Study guide: a nanobody against a Nif11 domain-containing protein

The target is a Nif11 domain-containing protein from Synechococcales, a group of cyanobacteria, and the sequence shown may be one domain of it. The binder is a nanobody of 122 residues. Both chains are numbered sequentially from their first residue, so the nanobody numbers do not follow an antibody scheme.

Target sequence: MASDQFYLFAALASFSTEIQEKLRRVQTPEAILEIAAQHGYEITLEQLSYYADRLNGEHWIWVNKGEAWRKRFFAKERQLDLQSA

Starting nanobody: QVQLQESGGGSVQAGGSLTLSCAASGYDENYYMIGWFRQAPGKENEGVAAILLGSGGTTYADSVKGRFTISRDNAKDTVYLRMNSLKPEDTAIYYCASINIRRNPFGGFDYWGQGTQVTVSS

Backbone model:
């Protein structure tokens, strides 16, 4: 069920130029969750992070930026910094 | 080996309806997504609709939402695209395609049918 929403959102993102343009402009993983929710898909940061190394469309902001960049984009240390503040 | 065969294409007047069929075989349905794509002359291939074979979950391109319905026959390995309220801009070759979402969930659809022509006259 939860995995289905992620797969369906990823398919929609591959179909939709509008969504692709939005995805290219995100600055946080949470912004991606918001785009999915606007289109009726409830996805989680855990799902997005789990699948991120297998997402290869250029509309995913980390594609072609290397593993270190991708890991930093999703890093729990960024979230822990927010919690520590 | 996954095999896909489209049928049901044809000519229809604007406002009409058609149903396309995709006979699909050679896969474990729990891990496959079947999608319909279309290509009009001189235009890029665009996704139309997709269905998860395991759960039956669906998604649609904005340009067809509310007019097209993707479904499947649980007793048979057939996926349908019911197209209502057809417009001249729906004229295209329609392809069904599959992806094994376990192996390559987002790398593009791996297996494609040969296509079926849909022509909508004004």
């Amino acid at each position: 069920m939860a995995s289905d929403q992620f797969y369906l959102f990823a398919a929609l993102a591959s179909f939709s130029t509008e969504i692709q343009e939005k995805l290219r402009r995100v600055q946080t993983p949470e912004a991606i969750l918001e785009i999915a929710a606007q289109h009726g898909y409830e996805i989680t940061l855990e799902q997005l992070s789990y699948y991120a190394d297998r997402l290869n469309g250029e509309h995913w902001i980390w594609v072609n930026k290397g593993e270190a960049w991708r890991k930093r984009f999703f890093a729990k240390e960024r979230q822990l910094d927010l919690q520590s503040a | 080996q996954v095999q896909l065969q489209e049928s049901g294409g044809g000519s229809v007047q604007a406002g009409g309806s058609l149903t396309l069929s995709c006979a699909a075989s050679g896969y474990d349905e729990n891990y496959y997504m079947i999608g319909w794509f279309r290509q009009a002359p001189g235009k890029e291939n665009e996704g139309v609709a997709a269905i998860l074979l395991g759960s039956g979950g669906t998604t649609y391109a904005d340009s067809v939402k509310g007019r097209f319905t993707i479904s499947r026959d649980n007793a048979k390995d057939t996926v349908y695209l019911r197209m209502n309220s057809l417009k001249p801009e729906d004229t295209a070759i329609y392809y069904c395609a599959s992806i094994n979402i376990r192996r390559n969930p987002f790398g593009g659809f791996d297996y494609w049918g040969q296509g079926t022509q849909v022509t909508v006259s004004s």

The site is mostly helical and largely greasy. Target residues Phe6, Tyr7, Leu8, Ala10, Ala11 and Phe15 offer nonpolar or aromatic surface, with Asp4 and Glu18 adding negative charge. Tyr51 and Arg54 come from another helical stretch, and Tyr41 and Leu55 from loops. In the starting design, binder Phe106 in CDR3 sits among target Phe6, Tyr7, Ala10, Tyr51 and Leu55. Binder Met33 in CDR1 lies against Tyr7 and Ala11, while CDR2 supplies Leu52 against Asp4, Tyr7 and Leu8, and Ser55 hydrogen-bonded to Asp4. Structures and outcomes alike are computed by a prediction model, and no experiment has confirmed them.

1. How does the starting design respond to Met33Trp/Ala50Trp/Ser55Tyr, which places three large aromatic side chains in CDR1 and CDR2? The variant is computed to be strongly unfavorable, so the starting design stays the best design so far. Before the change, Met33 touches target Tyr7 and Ala11, Ala50 sits against Phe15, and Ser55 hydrogen-bonds to Asp4. The model offers no trustworthy placement for the new side chains. Their bulk may be too much for the space, but the three substitutions cannot be judged separately.

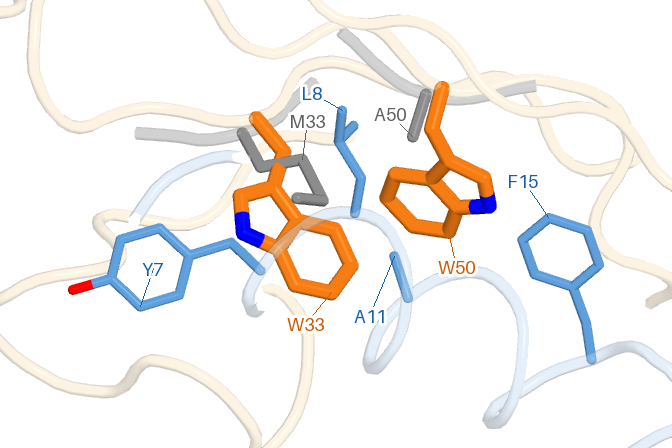
Close-up of Met33Trp and Ala50Trp near target Tyr7, Leu8, Ala11 and Phe15, with the old side chains gray, the new ones orange and the target's residues blue. The close-ups each come from a single predicted structure, whose polar contacts are dashed; the text counts only contacts that most of the models share.

2. What if Leu52Arg/Ser55Asn in CDR2 is joined by Phe106Trp in CDR3? This combination, too, is computed to be strongly unfavorable, and it is not kept. Leu52 had rested against target Asp4, Tyr7 and Leu8, and Phe106 had filled the aromatic pocket. No reliable interface is predicted for the variant. One plausible cost is placing the charged Arg52 beside nonpolar Leu8, even though Asp4 could in principle attract it; the blame cannot be divided among the three.

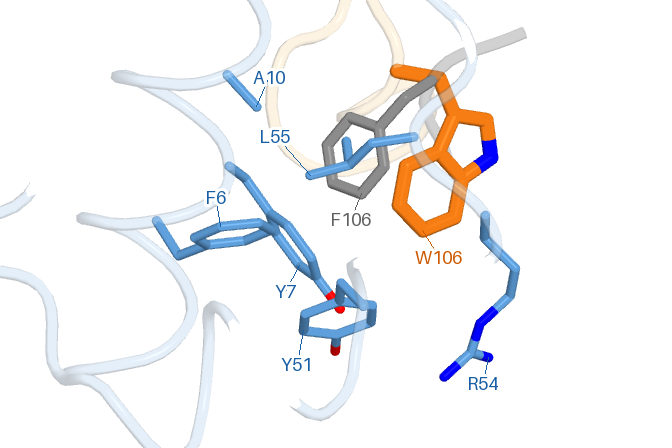
Close-up of Phe106Trp with target Phe6, Tyr7, Ala10, Tyr51, Arg54 and Leu55.

3. Would Gly57Glu/Ile101Ser/Phe106Val, one substitution in CDR2 and two in CDR3, suit the site? It is computed to be unfavorable, by a plain margin rather than a large one, and the starting design still leads. Ile101 had lain against target Tyr7, and Phe106 had reached five target residues; Gly57 made only slight contact with Leu8. The variant's own contacts cannot be read with confidence. Serine and valine are both smaller than the residues they replace, which may leave the greasy surface less well covered.

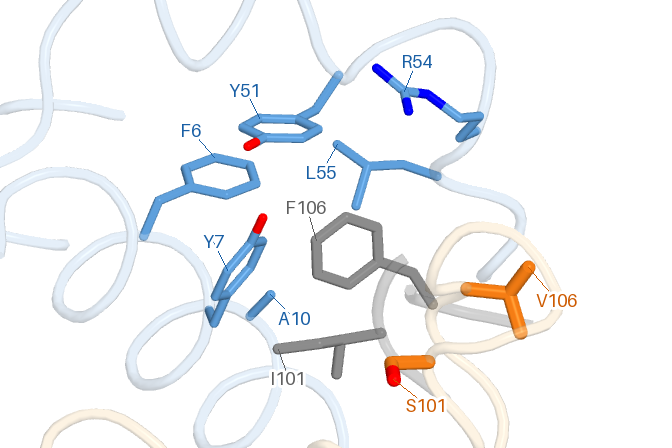
Close-up of Phe106Val and Ile101Ser, with the variant laid onto the earlier design's pose, near target Phe6, Tyr7, Ala10, Tyr51, Arg54 and Leu55.

4. What does Leu52Ile/Leu53Met/Pro105Gly do, with two modest swaps in CDR2 and a proline removed from CDR3? The trio is computed to be favorable, and all three substitutions are carried forward in the new best design so far. Ile52 keeps the neighbors Leu52 had, namely target Asp4, Tyr7 and Leu8. Position 53 has no lasting target contact before or after, and Gly105 largely gives up Pro105's contact with Arg54. The listed contacts therefore do not explain the gain, nor show which substitution brings it.

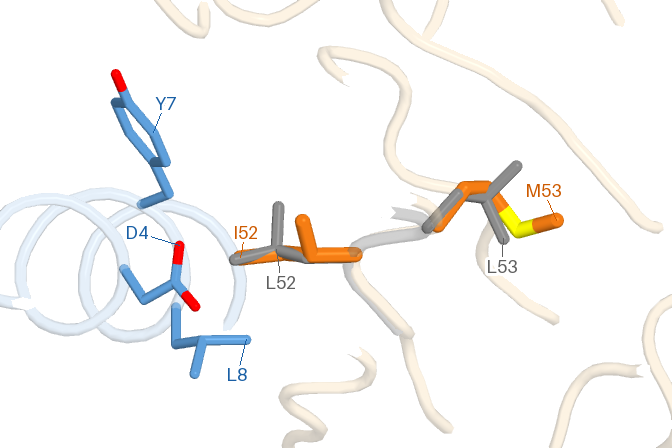
Close-up of Leu52Ile and Leu53Met beside target Asp4, Tyr7 and Leu8.

5. Next comes Ile99Lys/Ile101Val/Gly108Glu, all in CDR3: how does it fare? It is computed to be favorable, and these three substitutions also join the best design so far. Val101 still lies against target Tyr7, while positions 99 and 108 touch nothing steadily before or after. The differences appear elsewhere: binder Tyr31 now meets Asp4, the backbone of Thr58 hydrogen-bonds to Tyr41, and Phe106 adds Ala2, although Ile52 lets go of Tyr7. These new contacts may contribute to the gain, but no single substitution can be credited.

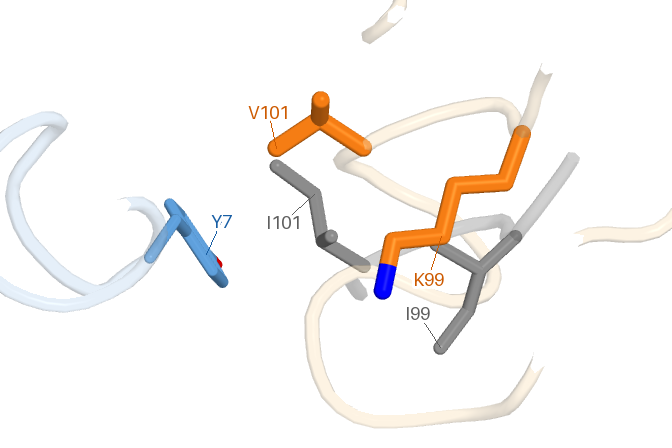
Close-up of Ile101Val and Ile99Lys near target Tyr7.

6. Can Gly57Leu/Thr58His/Gly105Leu improve matters by adding larger side chains to CDR2 and CDR3? The result is computed to be strongly unfavorable, and the best design so far is unchanged. There are new contacts: Leu57 reaches target Tyr41, and Leu105 reaches Tyr7 and Tyr51. Yet the Thr58 backbone hydrogen bond to Tyr41 disappears, as do those from Ser55 to Asp4 and from Thr59 to Tyr41, and Met33 loses Tyr7. The added bulk perhaps disturbs polar contacts that matter more than the greasy ones gained.

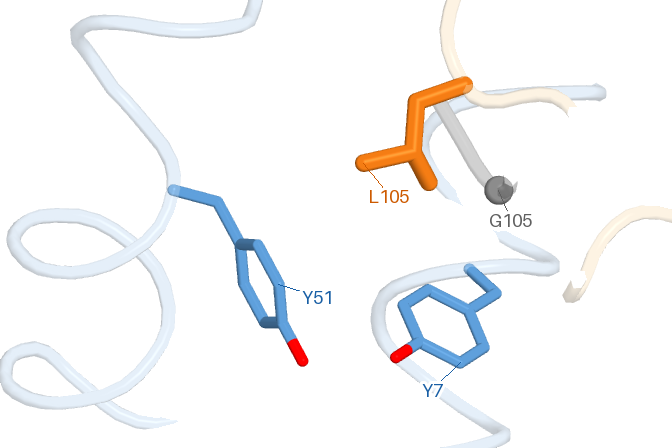
Close-up of Gly105Leu with target Tyr7 and Tyr51.

7. What follows from Asn30Asp/Tyr31Asp in CDR1 together with Ile52Leu in CDR2? The variant is computed to be unfavorable, again plainly rather than greatly, and is set aside. Tyr31 had touched target Met1 and Asp4 and hydrogen-bonded to Asp4; Asp31 keeps only a trace of contact with Met1. Leu52 holds Asp4 and Leu8 and regains Tyr7, and position 30 has no steady contact either way. A likely reason is that Asp31 carries the same negative charge as the target's Asp4.

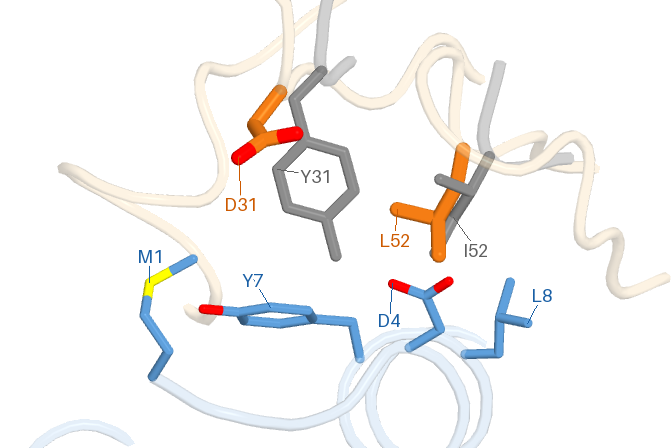
Close-up of Ile52Leu and Tyr31Asp near target Met1, Asp4, Tyr7 and Leu8.

8. Suppose three earlier residues return at once, as Ile52Leu/Lys99Ile/Gly105Pro. How does that compare? It is computed to be strongly unfavorable, so isoleucine, lysine and glycine remain. Leu52 regains target Tyr7, and Pro105 lies against Tyr51 and Arg54, while position 99 still has no steady partner. Against this, binder Tyr31 loses its contacts with Asp4, and Phe106 loses Ala2. The contacts show both gains and losses, and they do not fully account for so large a drop.

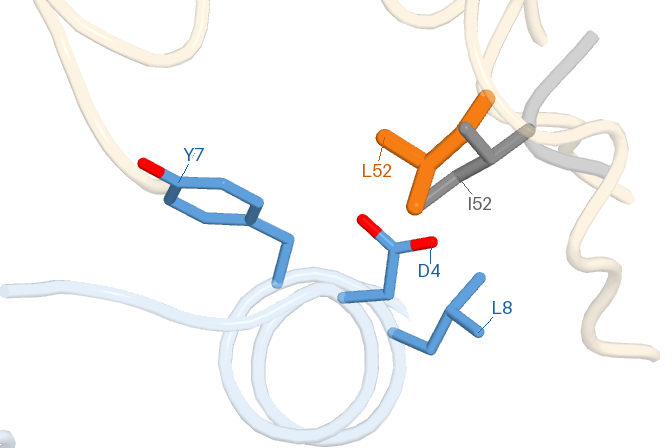
Close-up of Ile52Leu with target Asp4, Tyr7 and Leu8.

9. Is Arg102Tyr/Gly105Ser, a pair in CDR3, an improvement? No: it is computed to be strongly unfavorable, and the best design so far stands. Arg102 had lain against target Met1, a contact Tyr102 does not replace, and Ser105 finds no steady partner. Binder Tyr31 also drops Met1 and Asp4, although Phe106 gains Arg54. Weaker contact around the target's first residues may be part of the reason, with either substitution possibly responsible.

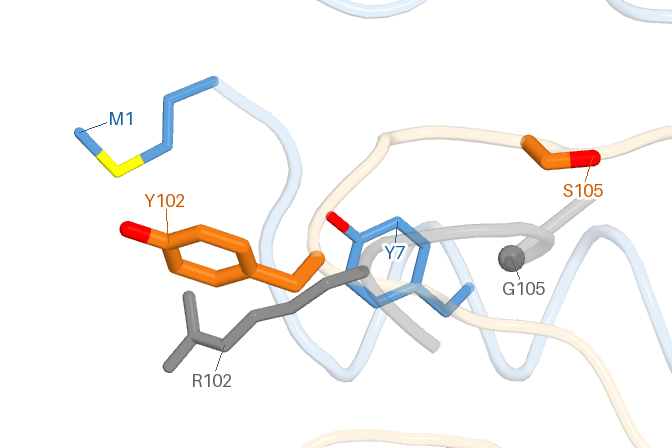
Close-up of Arg102Tyr and Gly105Ser near target Met1 and Tyr7.

10. How is Ile52Phe/Ser55Ile/Phe106Tyr received, with two changes in CDR2 and one in CDR3? It is computed to be strongly unfavorable and goes no further. The whole pose shifts. Phe52 trades target Asp4 for Ala11 while keeping Leu8, Ile55 rests on Leu8 instead of hydrogen-bonding to Asp4, and Tyr106 loses Ala2 and Ala10. Isoleucine's side chain cannot form hydrogen bonds, so the lost link to Asp4 may be one cost among several.

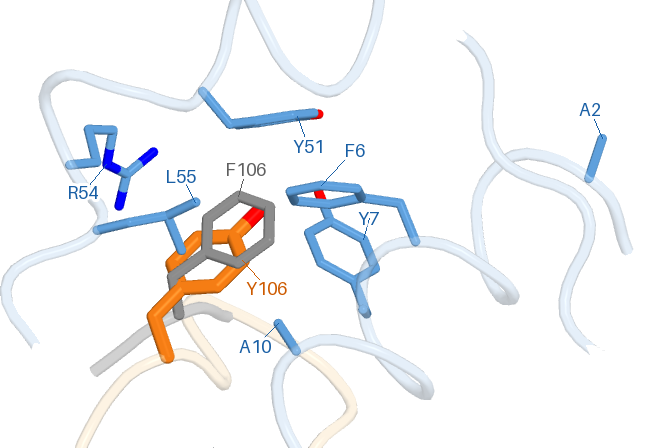
Close-up of Phe106Tyr with target Ala2, Phe6, Tyr7, Ala10, Tyr51, Arg54 and Leu55.

11. What about Glu29Leu/Asp110Glu, at two positions with no steady target contact? The pair is computed to be favorable, and both substitutions enter the best design so far. Neither new side chain touches the target steadily. Met33 gains target Leu8, but Tyr31 loses Met1 and Asp4, including its hydrogen bond to Asp4. The contacts do not clearly explain the improvement, and they suggest that Tyr31's link to Asp4 is not essential.

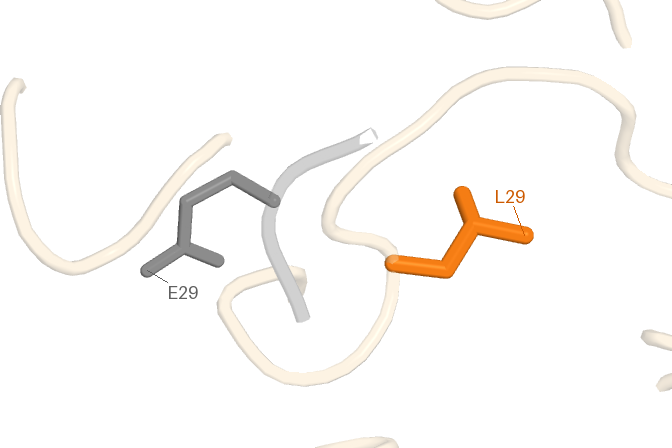
Close-up of Glu29Leu, with the old binder laid onto the new pose and no target residue close enough to be drawn.

12. Does Met33Tyr/Thr58Val/Phe106Trp, spread over all three CDRs, suit this design? It is computed to be strongly unfavorable, leaving the best design so far in place. Met33 had touched target Tyr7, Leu8 and Ala11, the Thr58 backbone had hydrogen-bonded to Tyr41, and Phe106 had met seven residues from Ala2 to Leu55. The variant's placement is too uncertain to show what replaces them. The larger rings at 33 and 106 may not fit, though this test cannot separate them from Thr58Val.

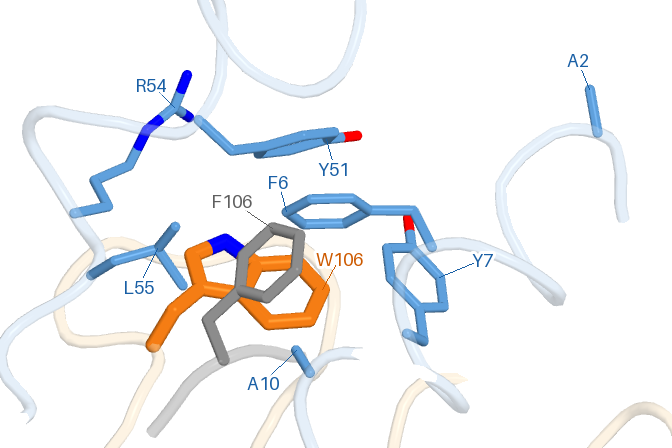
Close-up of Phe106Trp with target Ala2, Phe6, Tyr7, Ala10, Tyr51, Arg54 and Leu55.

13. If Gly57Lys/Thr58Leu in CDR2 is paired with Phe106Leu in CDR3, what is the outcome? It is computed to be strongly unfavorable, and none of the three is kept. Lys57 does gain target Asp4. However, Leu58 loses the backbone hydrogen bond to Tyr41, and Leu106 no longer reaches Ala2, Ala10 or Arg54. Leucine is smaller than phenylalanine and has no aromatic ring, which may explain part of the loss.

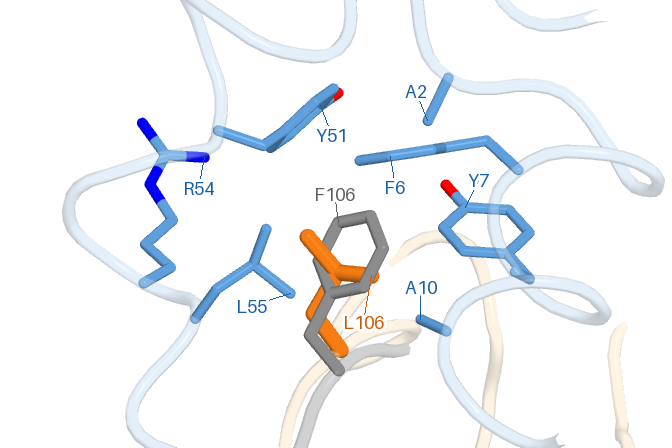
Close-up of Phe106Leu with target Ala2, Phe6, Tyr7, Ala10, Tyr51, Arg54 and Leu55.

14. Where does Met33Asp/Val101Ile/Gly105Pro leave the design? The combination is computed to be strongly unfavorable, so methionine, valine and glycine stay. Met33 had rested on target Tyr7, Leu8 and Ala11, and Val101 had both touched Tyr7 and hydrogen-bonded to it through its backbone. The variant's contacts cannot be trusted. A negative charge at 33, facing mostly nonpolar surface, is a reasonable suspect but not an isolated one.

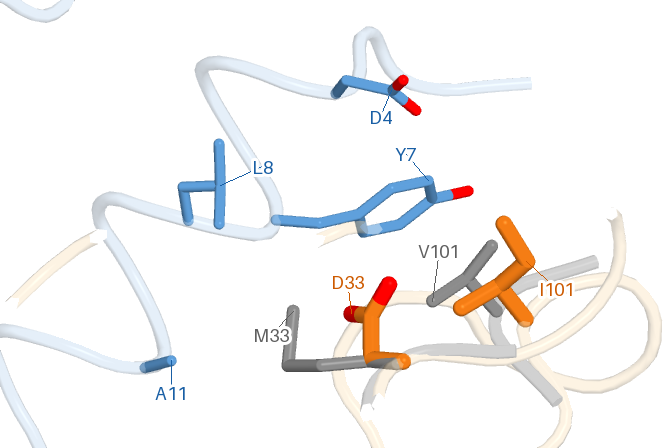
Close-up of Met33Asp and Val101Ile, with the variant laid onto the earlier design's pose, near target Asp4, Tyr7, Leu8 and Ala11.

15. Would the greasy trio Ala50Ile/Thr58Ile/Phe106Leu serve better? It is computed to be strongly unfavorable, and the best design so far holds. Ile50 keeps target Phe15 and adds Ala11, but Ile58 loses the backbone hydrogen bond to Tyr41, Leu106 gives up Ala2, Ala10 and Arg54, and Met33 drops Leu8. The smaller, nonaromatic Leu106 probably covers the pocket less well, although the other two substitutions may also matter.

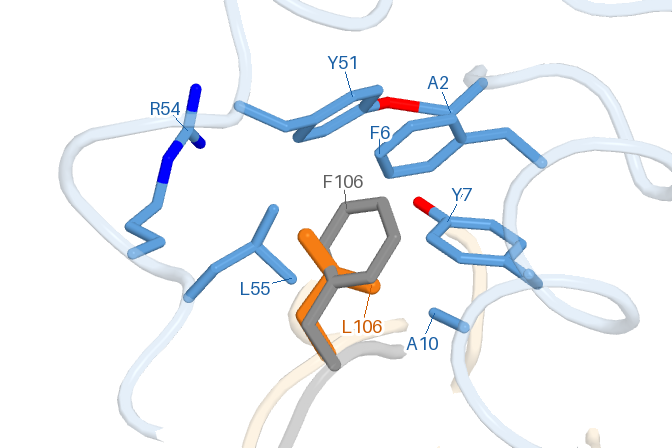
Close-up of Phe106Leu with target Ala2, Phe6, Tyr7, Ala10, Tyr51, Arg54 and Leu55.

16. And with Met33Arg/Gly105Pro, a positive charge in CDR1 and a proline in CDR3? This is computed to be strongly unfavorable, and neither substitution is retained. Met33 had covered target Tyr7, Leu8 and Ala11, while Gly105 only grazed Tyr7. No dependable pose is predicted for the pair. Arginine's charge may be poorly matched to that mostly nonpolar patch, but proline's share is unknown.

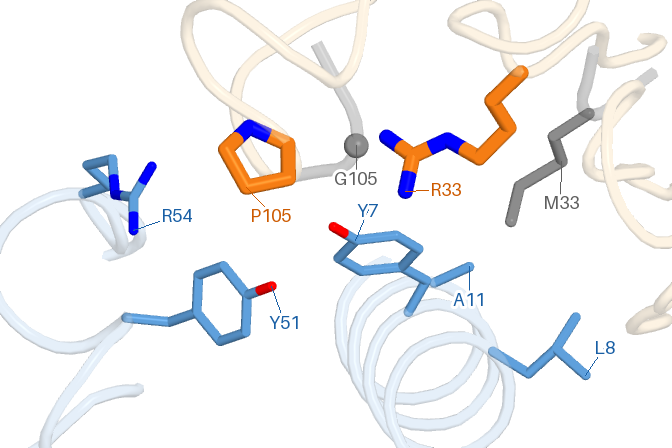
Close-up of Met33Arg and Gly105Pro near target Tyr7, Leu8, Ala11, Tyr51 and Arg54.

17. How does Ile52Tyr/Thr59Val, a pair within CDR2, compare? It is computed to be strongly unfavorable, and the best design so far is not replaced. Tyr52 keeps target Asp4 but loses Leu8. Val59 keeps Leu8 and Phe15 and adds Leu12 and a greasy contact with Tyr41, yet the hydrogen bond from Thr59 to Tyr41 is gone. Valine's side chain cannot form that bond, which may outweigh the extra contact.

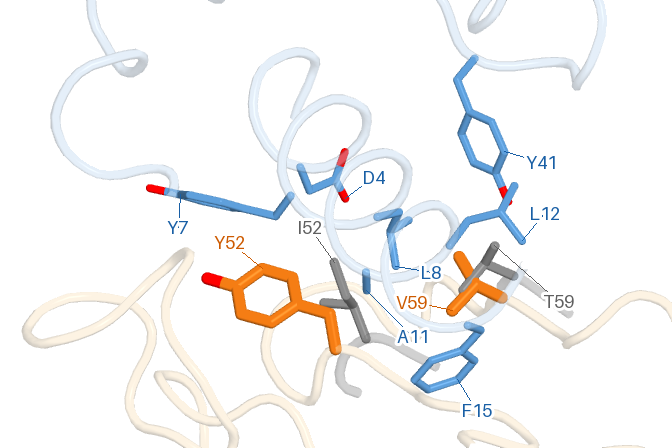
Close-up of Thr59Val and Ile52Tyr near target Asp4, Tyr7, Leu8, Ala11, Leu12, Phe15 and Tyr41.

The overall best is the design reached with Glu29Leu/Asp110Glu, which also carries Leu52Ile, Leu53Met, Ile99Lys, Ile101Val, Pro105Gly and Gly108Glu. Against the starting design it is computed to be strongly favorable, and its interface is predicted with confidence.

Final nanobody: QVQLQESGGGSVQAGGSLTLSCAASGYDLNYYMIGWFRQAPGKENEGVAAIIMGSGGTTYADSVKGRFTISRDNAKDTVYLRMNSLKPEDTAIYYCASKNVRRNGFGEFEYWGQGTQVTVSS

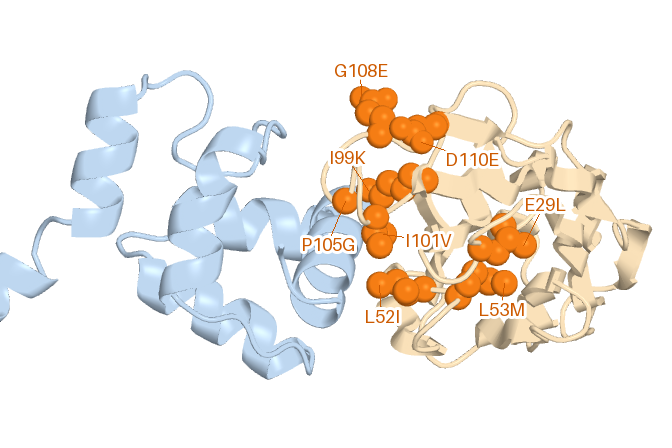
The whole final complex, with the target pale blue, the binder pale orange and the side chains that differ from the start shown as orange spheres.

What does this target want from a binder? The predictions favor an aromatic, nonpolar side chain at 106, where phenylalanine fills the pocket between target Phe6, Tyr7, Tyr51 and Leu55; every variant with tryptophan, tyrosine, leucine or valine there fares worse. They favor methionine at 33 against Tyr7, Leu8 and Ala11, since the variants with large aromatic or charged residues all fail. At 52, a medium-sized nonpolar residue looks suitable: isoleucine arrives in a favorable set, while arginine, phenylalanine and tyrosine appear only in unfavorable ones. Small residues seem preferable at 50, beside Phe15, and at 57.

Polar links matter too. The predictions favor keeping Ser55 for Asp4, Thr59 for Tyr41, and threonine at 58, whose backbone bonds to Tyr41. At 101, valine does well against Tyr7, and at 105 glycine belongs to the best design, while leucine, serine and proline appear there only in variants that lose to it. What to avoid is extra bulk or charge in the greasy center, and new negative charge near Asp4. Nearly all of these lessons come from substitutions made together, so they are guides to test one at a time, not settled rules.